Student: The target is the bacterial protein GrpE, with this sequence: MPKNMPDNENETKASPEKPTELLEHPSYEELLQKLDEAEQKANQYWERILRMQAENDNILRRAERDVANAHKYALEKFVTELLPIVDSLELCVTSVAPELQSASASVIEGVNLTLKMFYTAMDKFGIKQVNPVSEPFDPEHQQAISMQYDPSVSAGTVLSVLQKGYTLNNRLLRPALVIVSKAEK

The starting minibinder is: SGFTARDLLDIARMVRALRVIGKHPVELDREEVINVYKRMFPGRSEAESRRNADEALRRYRASQ

Structure prediction before any mutation:
């Protein structure tokens, strides 16, 4: 079969003619429309893929930044809680009465060696001590608690360190607390 | 009623700080001592800081 037919007004109510099968070959216009629709869907899916890739890249960059920040600062709070312990050990060895120093010499040496090992361990993790005795005052890393007149040094010199400061990877954990020279009484 | 172990360590560290300060020709009144204490040991209540600073000053003066 079939037909034949004029192709024009296909709203026919023609009796019993089966359409059909005629068309295992869609018209050229139907194929163009299907091709255009398929291309539009392919473009939509491609745009979806590109958006998903951009979102994934943003998620990965944020995750990488978060991991890097966590590694960089993971020990900040823990180390800050350890600093008073270091201060107390330093107090122990510097506060031994002069008449007891020779009798306690091996204990003092052992604590000083332990402190040195502790400072070395802190340095390996990027923790640096701020102990600026006789250096110019640096407000970025130091806090002046008291100003004292001392004519033997220029004004603005650190005379004493009351509490050592520390940094972790160049981030200030706590400032050194210092006494600074001033120009006049 | 008594000082905690943390208080006693902080007081001892403050006494040492007062000895270092006292090597210079300066007089610190009580309020200045309290202010130094608060800067050395932040995060304490005002009442705790005053109490501990007073004890540190008392111990420092007794040791002179």
């Amino acid at each position: 079969m079939p037909k034949n037919m004029p192709d024009n007004e296909n709203e026919t109510k023609a009796s019993p003619e089966k359409p059909t099968e005629l068309l295992e070959h869609p018209s050229y216009e139907e194929l163009l429309q299907k091709l255009d629709e398929a291309e539009q869907k392919a473009n939509q899916y491609w745009e979806r893929i590109l958006r998903m890739q951009a979102e994934n890249d943003n998620i990965l960059r944020r995750a990488e930044r978060d991991v890097a920040n966590a590694h960089k600062y993971a020990l900040e709070k823990f180390v800050t809680e350890l600093l008073p312990i270091v201060d107390s050990l330093e107090l122990c060895v510097t506060s031994v009465a002069p008449e007891l120093q020779s009798a306690s010499a091996s204990v003092i040496e052992g604590v000083n060696l332990t402190l040195k090992m502790f400072y070395t361990a802190m340095d390996k993790f990027g923790i640096k001590q701020v102990n600026p005795v006789s250096e110019p005052f640096d407000p970025e890393h130091q806090q002046a608690i008291s100003m004292q007149y001392d004519p033997s040094v220029s004004a603005g010199t650190v005379l004493s360190v009351l509490q050592k400061g520390y940094t972790l990877n160049n981030r200030l954990l706590r400032p050194a607390l210092v006494i600074v020279s001033k120009a006049e009484k | 009623s008594g000082f905690t172990a943390r208080d006693l360590l902080d007081i001892a560290r403050m006494v040492r700080a007062l000895r270092v300060i006292g090597k210079h020709p300066v007089e610190l009144d009580r309020e200045e001592v309290i202010n130094v204490y608060k800067r050395m040991f932040p995060g304490r209540s005002e009442a705790e800081s005053r109490r501990n600073a007073d004890e540190a000053l008392r111990r420092y003066r007794a040791s002179q």

Tutor: Every structure and binding effect we discuss is predicted by computation, not measured in a laboratory.

Student: What does the binder substitution H24Y do in the first round?

Tutor: It is predicted to destabilize the complex. H24, on the binder's first helix, rests against target Q148 and L159. With tyrosine, the binder has no reliable placement on GrpE. The larger ring may fit poorly there, but that is an inference. The starting design remains the current lead.

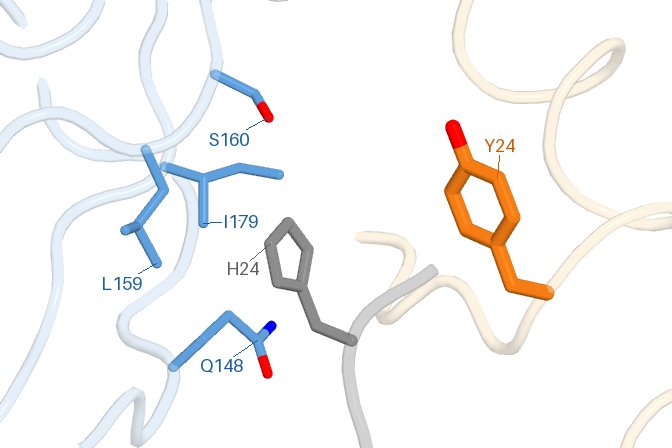
H24Y overlaid on the earlier pose, with the old side chain gray, the new one orange, and target Q148, L159, S160 and I179 blue. Here and below, any dashes link polar atoms that lie close in one sampled model; the text goes by what most predictions agree on, which may be fewer bonds.

Student: What about R39K, on the second helix?

Tutor: The modelled interaction gets stronger. Arginine lies against target I145, while lysine keeps that contact and also reaches target Q143. Elsewhere, binder H24 picks up target I179. The positive charge is preserved, so lysine's slimmer, flexible end may simply fit this surface better. R39K is carried forward in the current lead.

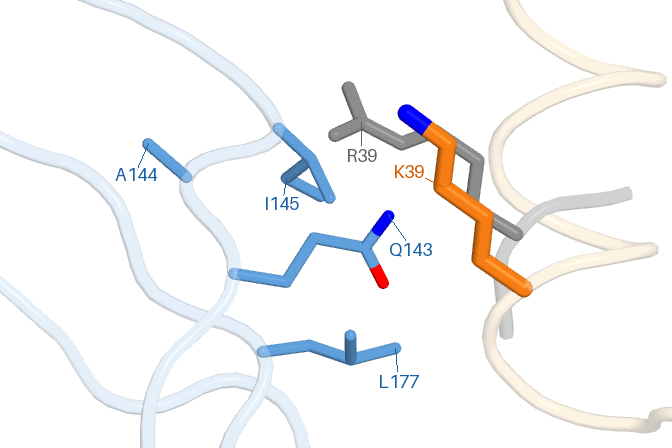
R39K beside target Q143, A144, I145 and L177.

Student: How does A17W+H24Q fare?

Tutor: The pair is expected to reduce affinity. In the current lead, A17 on the first helix only grazes target L162, and H24 meets target Q148 and I179. The variant's position is uncertain, so its new contacts are unknown. Added bulk at 17 or loss of the ring at 24 could be responsible, and this round cannot separate them.

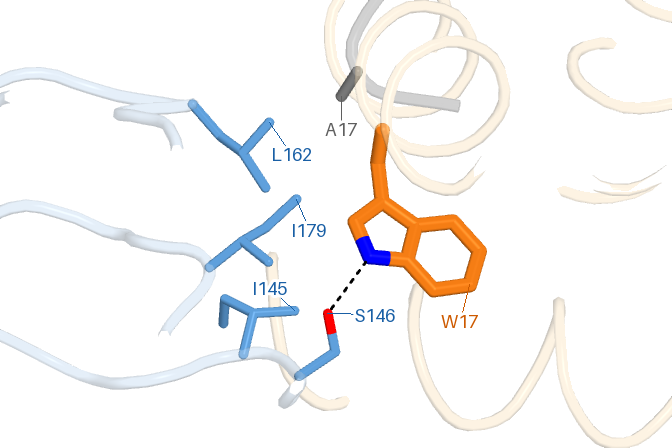
A17W with target I145, S146, L162 and I179.

Student: And M40W, on the second helix?

Tutor: The modelled interaction gets much weaker. Binder M40 sits against L177, a hydrophobic residue on a target strand, and with tryptophan no dependable arrangement emerges. Methionine can bend to follow a surface, which a broad, rigid ring may be unable to do here.

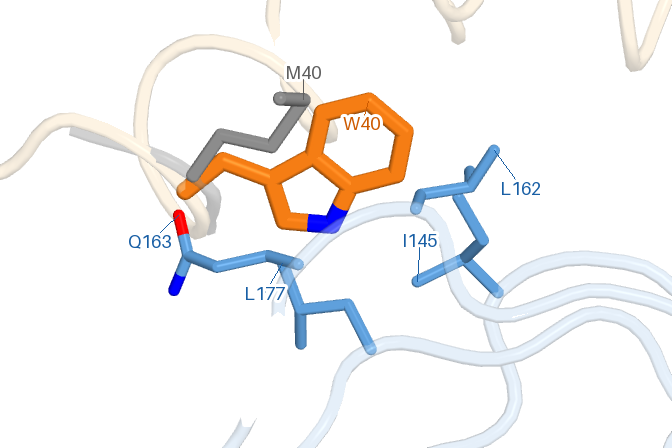
M40W overlaid on the earlier pose, near target I145, L162, Q163 and L177.

Student: What happens with A17L by itself?

Tutor: It is predicted to destabilize the complex greatly. Alanine's light touch on target L162 might suggest room for more hydrophobic contact, yet the leucine variant has no trustworthy binding position. A small residue may be what lets this helix approach the target closely.

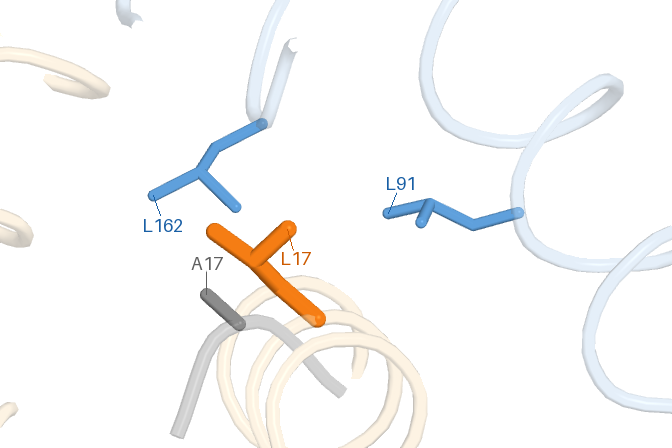
A17L with target L91 and L162.

Student: And A17R at the same position?

Tutor: A large drop in affinity is expected here too, and the binder cannot be placed reliably. Arginine would bring length and charge next to hydrophobic target L162. All these replacements are consistent with a preference for alanine, though size alone cannot rank them, since the pair containing tryptophan suffers less.

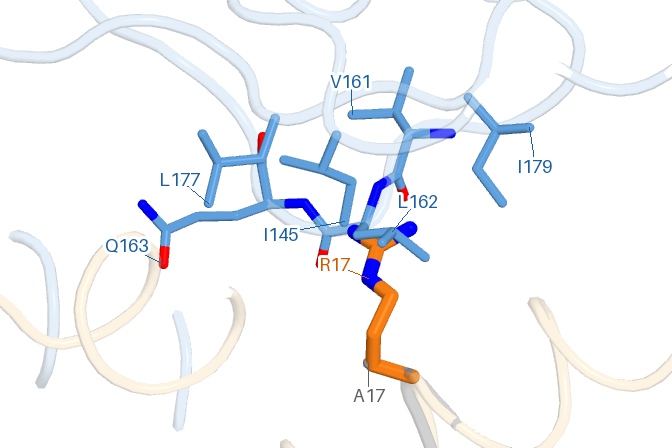
A17R overlaid on the earlier pose, near target V161, L162, Q163 and I179.

Student: What does the round with R13P+I21V give?

Tutor: A far weaker modelled interaction. Binder R13 forms a salt bridge with target D87, lies against L91 and hydrogen-bonds to Q163, while binder I21 contacts target L162. The variant has no clear docking arrangement. Proline removes the charge and can disrupt the first helix, and valine shortens a hydrophobic side chain, but neither can be singled out.

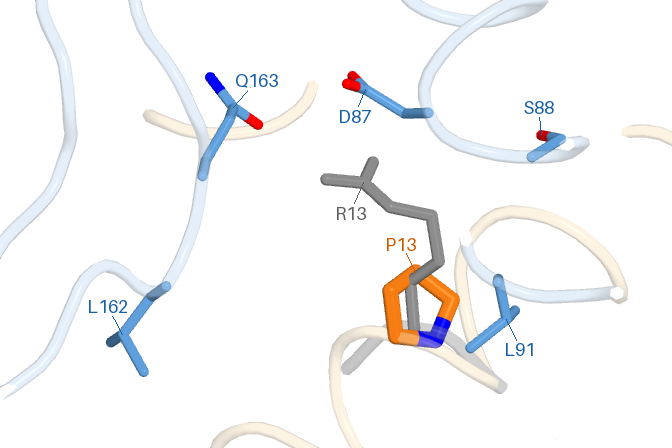
R13P overlaid on the earlier pose, near target D87, S88, L91 and Q163.

Student: How about L9F+M40R?

Tutor: Together they are expected to reduce affinity sharply. L9, on the binder's first helix, only brushes target S88 and L91, whereas M40 leans on target L177. The new contacts cannot be assigned with confidence. A charge beside that leucine is a plausible cost, although the ring at 9 could also contribute.

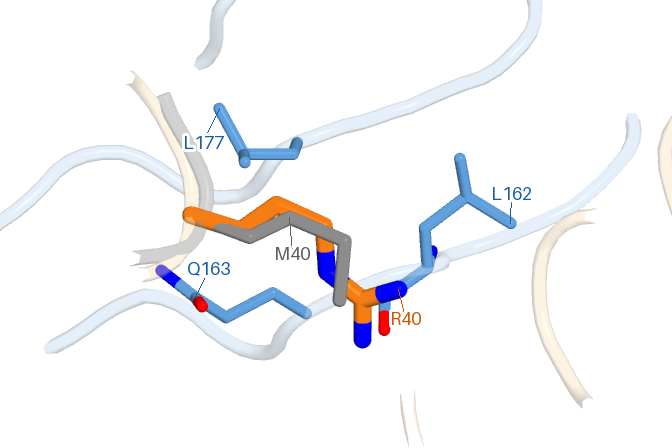
M40R overlaid on the earlier pose, near target L162, Q163 and L177.

Student: What does M40N do alone?

Tutor: It is predicted to destabilize the complex severely, leaving the binder without a convincing placement. Asparagine is shorter and more polar than methionine, so it probably cannot reproduce the hydrophobic contact with target L177.

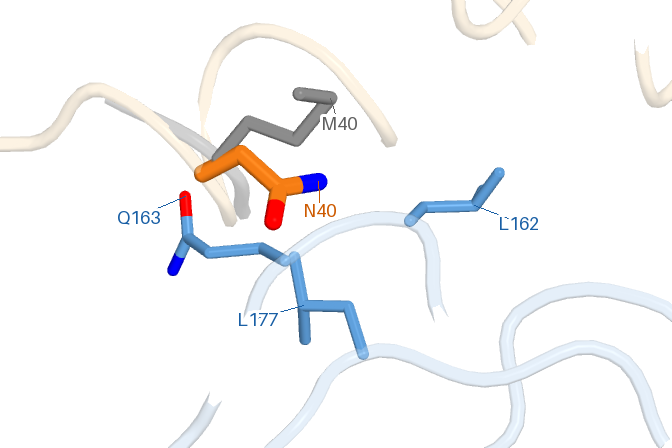
M40N overlaid on the earlier pose, beside target L162, Q163 and L177.

Student: And M40E?

Tutor: Again the modelled interaction gets much weaker, and the binder's position is unresolved. Glutamate is close to methionine in length, which suggests that reach is not enough. Pressing a carboxylate against target L177 would cost it favorable interactions with water.

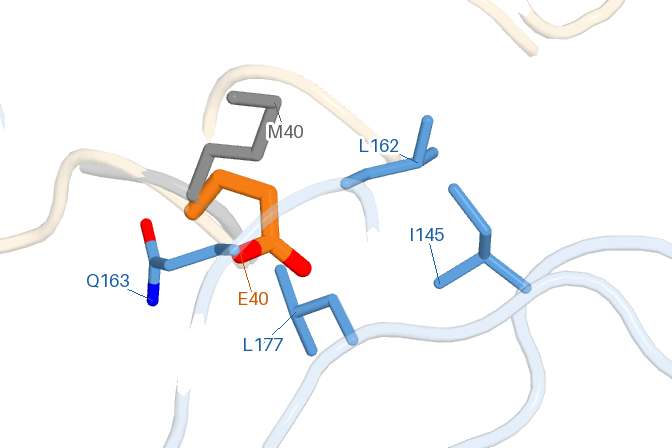
M40E overlaid on the earlier pose, near target I145, L162, Q163 and L177.

Student: What comes of H24L+M40N?

Tutor: Expected affinity falls steeply. The pair replaces the binder's histidine against target Q148 and I179 and its methionine against target L177, and no credible arrangement results. M40N does comparable damage alone, so we learn little about leucine at 24, except that it fails to compensate.

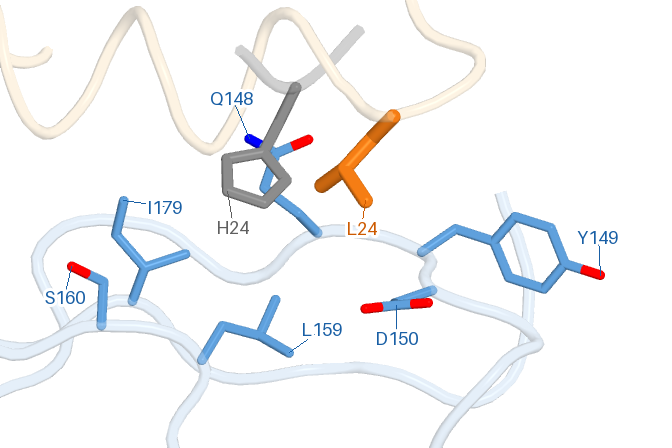
H24L with target Q148, L159, S160 and I179.

Student: What about V26R+M40F?

Tutor: This pair is predicted to destabilize the complex greatly. V26, in the loop between the binder's helices, normally touches target Q148, but the variant's contacts are uncertain. Phenylalanine keeps position 40 hydrophobic yet may have an unsuitable shape for target L177. Arginine also adds bulk and charge to the loop, so the cause stays open.

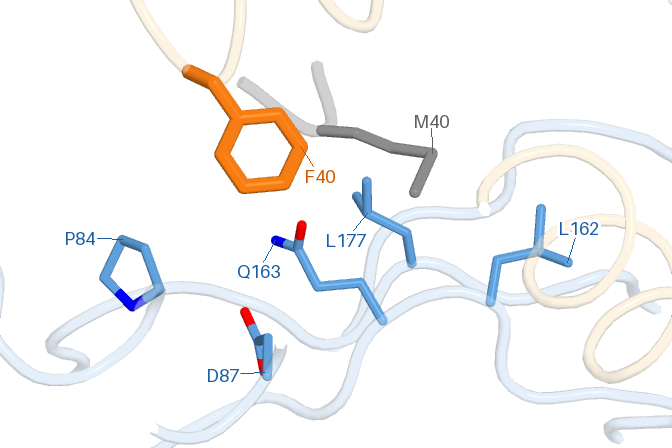
M40F overlaid on the earlier pose, near target P84, D87, Q163 and L177.

Student: How does I21L+E32F fare?

Tutor: The modelled interaction gets much stronger. At binder position 21, leucine keeps isoleucine's contact with target L162 and adds I179. On the second helix, E32 has no consistent partner, whereas F32 settles against target I145. Binder P25 also gains contact with target Q148 as binder H24 loses it.

Both substitutions plausibly cover more of the target's hydrophobic surface, one by moving a side-chain branch and the other by trading a charge for a ring. Neither is tested alone, so the credit belongs to the pair. Both join R39K in the current lead.

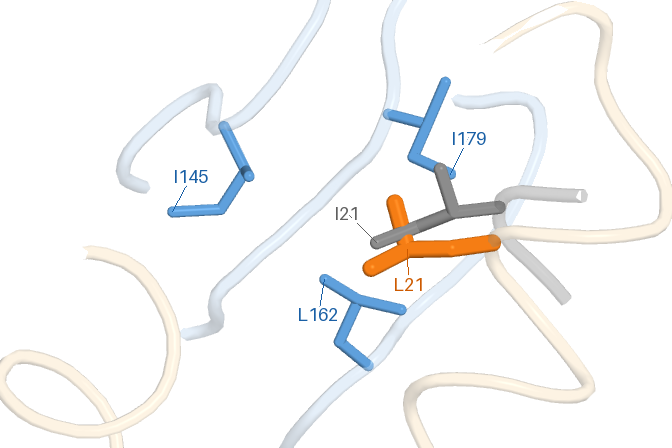
I21L with target I145, L162 and I179.

Student: What does P25L do in the loop?

Tutor: It is expected to reduce affinity sharply. Binder P25 rests on target Q148, and with leucine the binder has no well-defined position. The longer, branched side chain may crowd this spot or change the path of the loop.

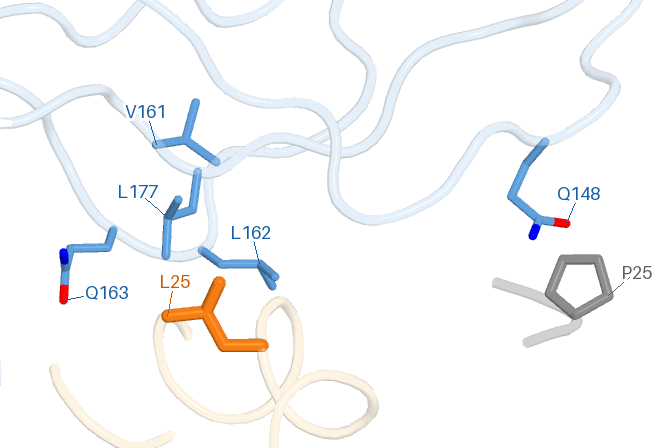
P25L overlaid on the earlier pose, with target Q148, V161, L162 and Q163.

Student: And L9F, this time on its own?

Tutor: Predicted affinity is essentially unchanged. Phenylalanine turns a glancing touch on target S88 into fuller contact. The backbone of binder M40 gains a hydrogen bond to target Q163, while binder K39 loses target Q143, so the changes may offset each other. L9F is not kept. Its neutrality points toward M40R as the problem in the earlier pair, although the current lead has changed since then.

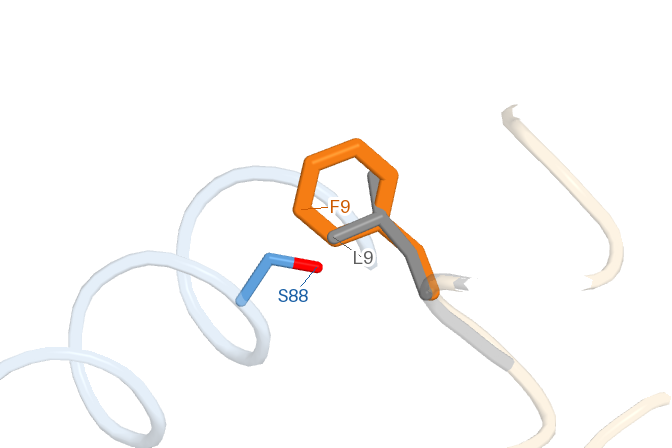
L9F beside target S88.

Student: What happens with P25G?

Tutor: It is predicted to stabilize the complex. Glycine hardly reaches target Q148, where proline makes real contact, so local packing does not explain the gain. Elsewhere, the backbone of binder M40 forms a hydrogen bond to target Q163, but that also appears with the neutral L9F. Perhaps a small, flexible residue lets the loop settle in a way that proline and leucine do not. P25G enters the current lead.

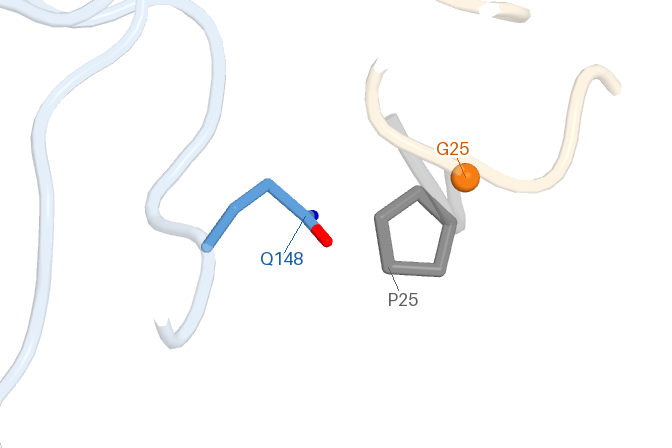
P25G beside target Q148.

Student: What does M40S do?

Tutor: A steep loss of affinity is expected. In the current lead, binder M40 lies against target L177 and hydrogen-bonds through its backbone to target Q163. The serine variant cannot be positioned with any certainty. Serine could in principle make the same backbone bond, but its small, polar side chain probably leaves L177 uncovered. Methionine stays.

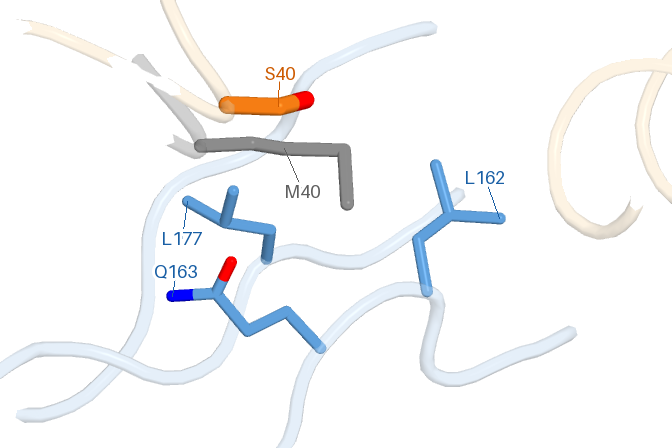
M40S with target L162, Q163 and L177.

Student: And L21F?

Tutor: The modelled interaction becomes far weaker. Phenylalanine touches target L162 and I179, just as leucine does. However, binder H24 loses its contact with target S160, and binder M40 loses its backbone hydrogen bond to target Q163. Binder L9 gains contact with target S88 and binder R13 a hydrogen bond to target Q163, evidently without compensating. The larger ring may shift how the binder sits, even though its own partners stay the same.

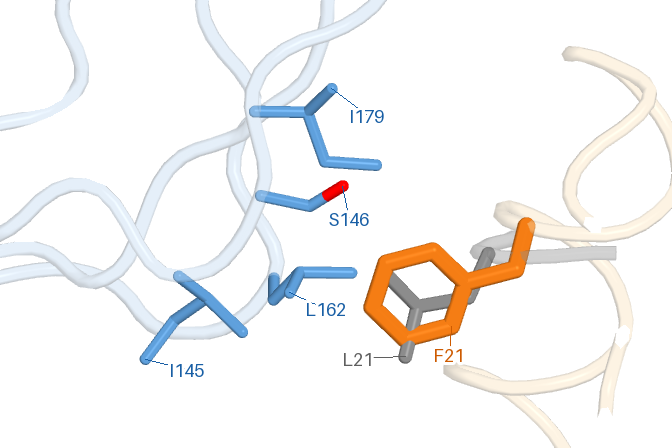
L21F with target I145, S146, L162 and I179.

Student: Which design comes out best overall?

Tutor: The one carrying I21L+P25G+E32F+R39K. It has a confidently modelled interface and is predicted to bind far more strongly than the starting design. Its sequence is: SGFTARDLLDIARMVRALRVLGKHGVELDREFVINVYKKMFPGRSEAESRRNADEALRRYRASQ

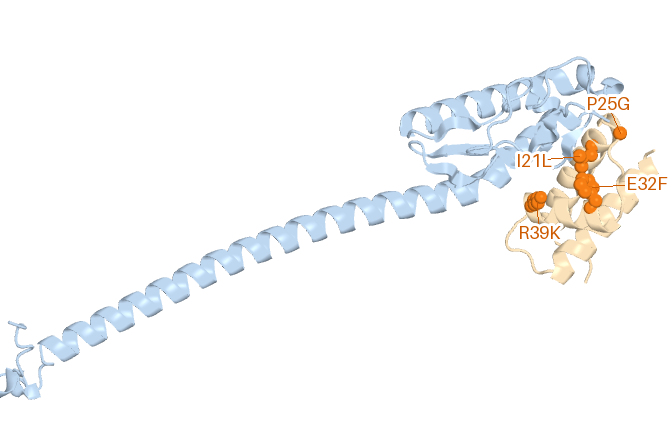
The whole final complex, with GrpE pale blue, the binder pale orange, and the side chains that differ from the start as orange spheres.

Student: So what does this target want from a binder?

Tutor: The predictions favor well-fitted hydrophobic side chains over target L162, L177 and I179 on the strands and I145 in a loop. From the binder's first helix, V20 and L21 cover L162, with L21 also reaching I179. From the second, F32, V36 and K39 gather around I145, and M40 meets L177. Position 40 appears especially demanding, since every variant with an aromatic, polar or charged replacement fares far worse.

Polar contacts border this patch. Binder R13 supplies a positive charge for target D87 and, with binder R16, lies against target L91. Binder H24 hydrogen-bonds to target S160 while touching L159 and I179, and lysine is preferred to arginine at 39. In the binder's loop, the predictions favor glycine at 25, next to V26, which rests on target S146 and Q148.

They argue against enlarging alanine at 17, placing phenylalanine at 21, tyrosine at 24 or leucine at 25, combining proline at 13 with valine at 21, or giving up methionine at 40. The one added ring in the best design, F32, sits where there is no steady contact to begin with. Where a side chain already fits against GrpE, the predictions favor avoiding extra bulk.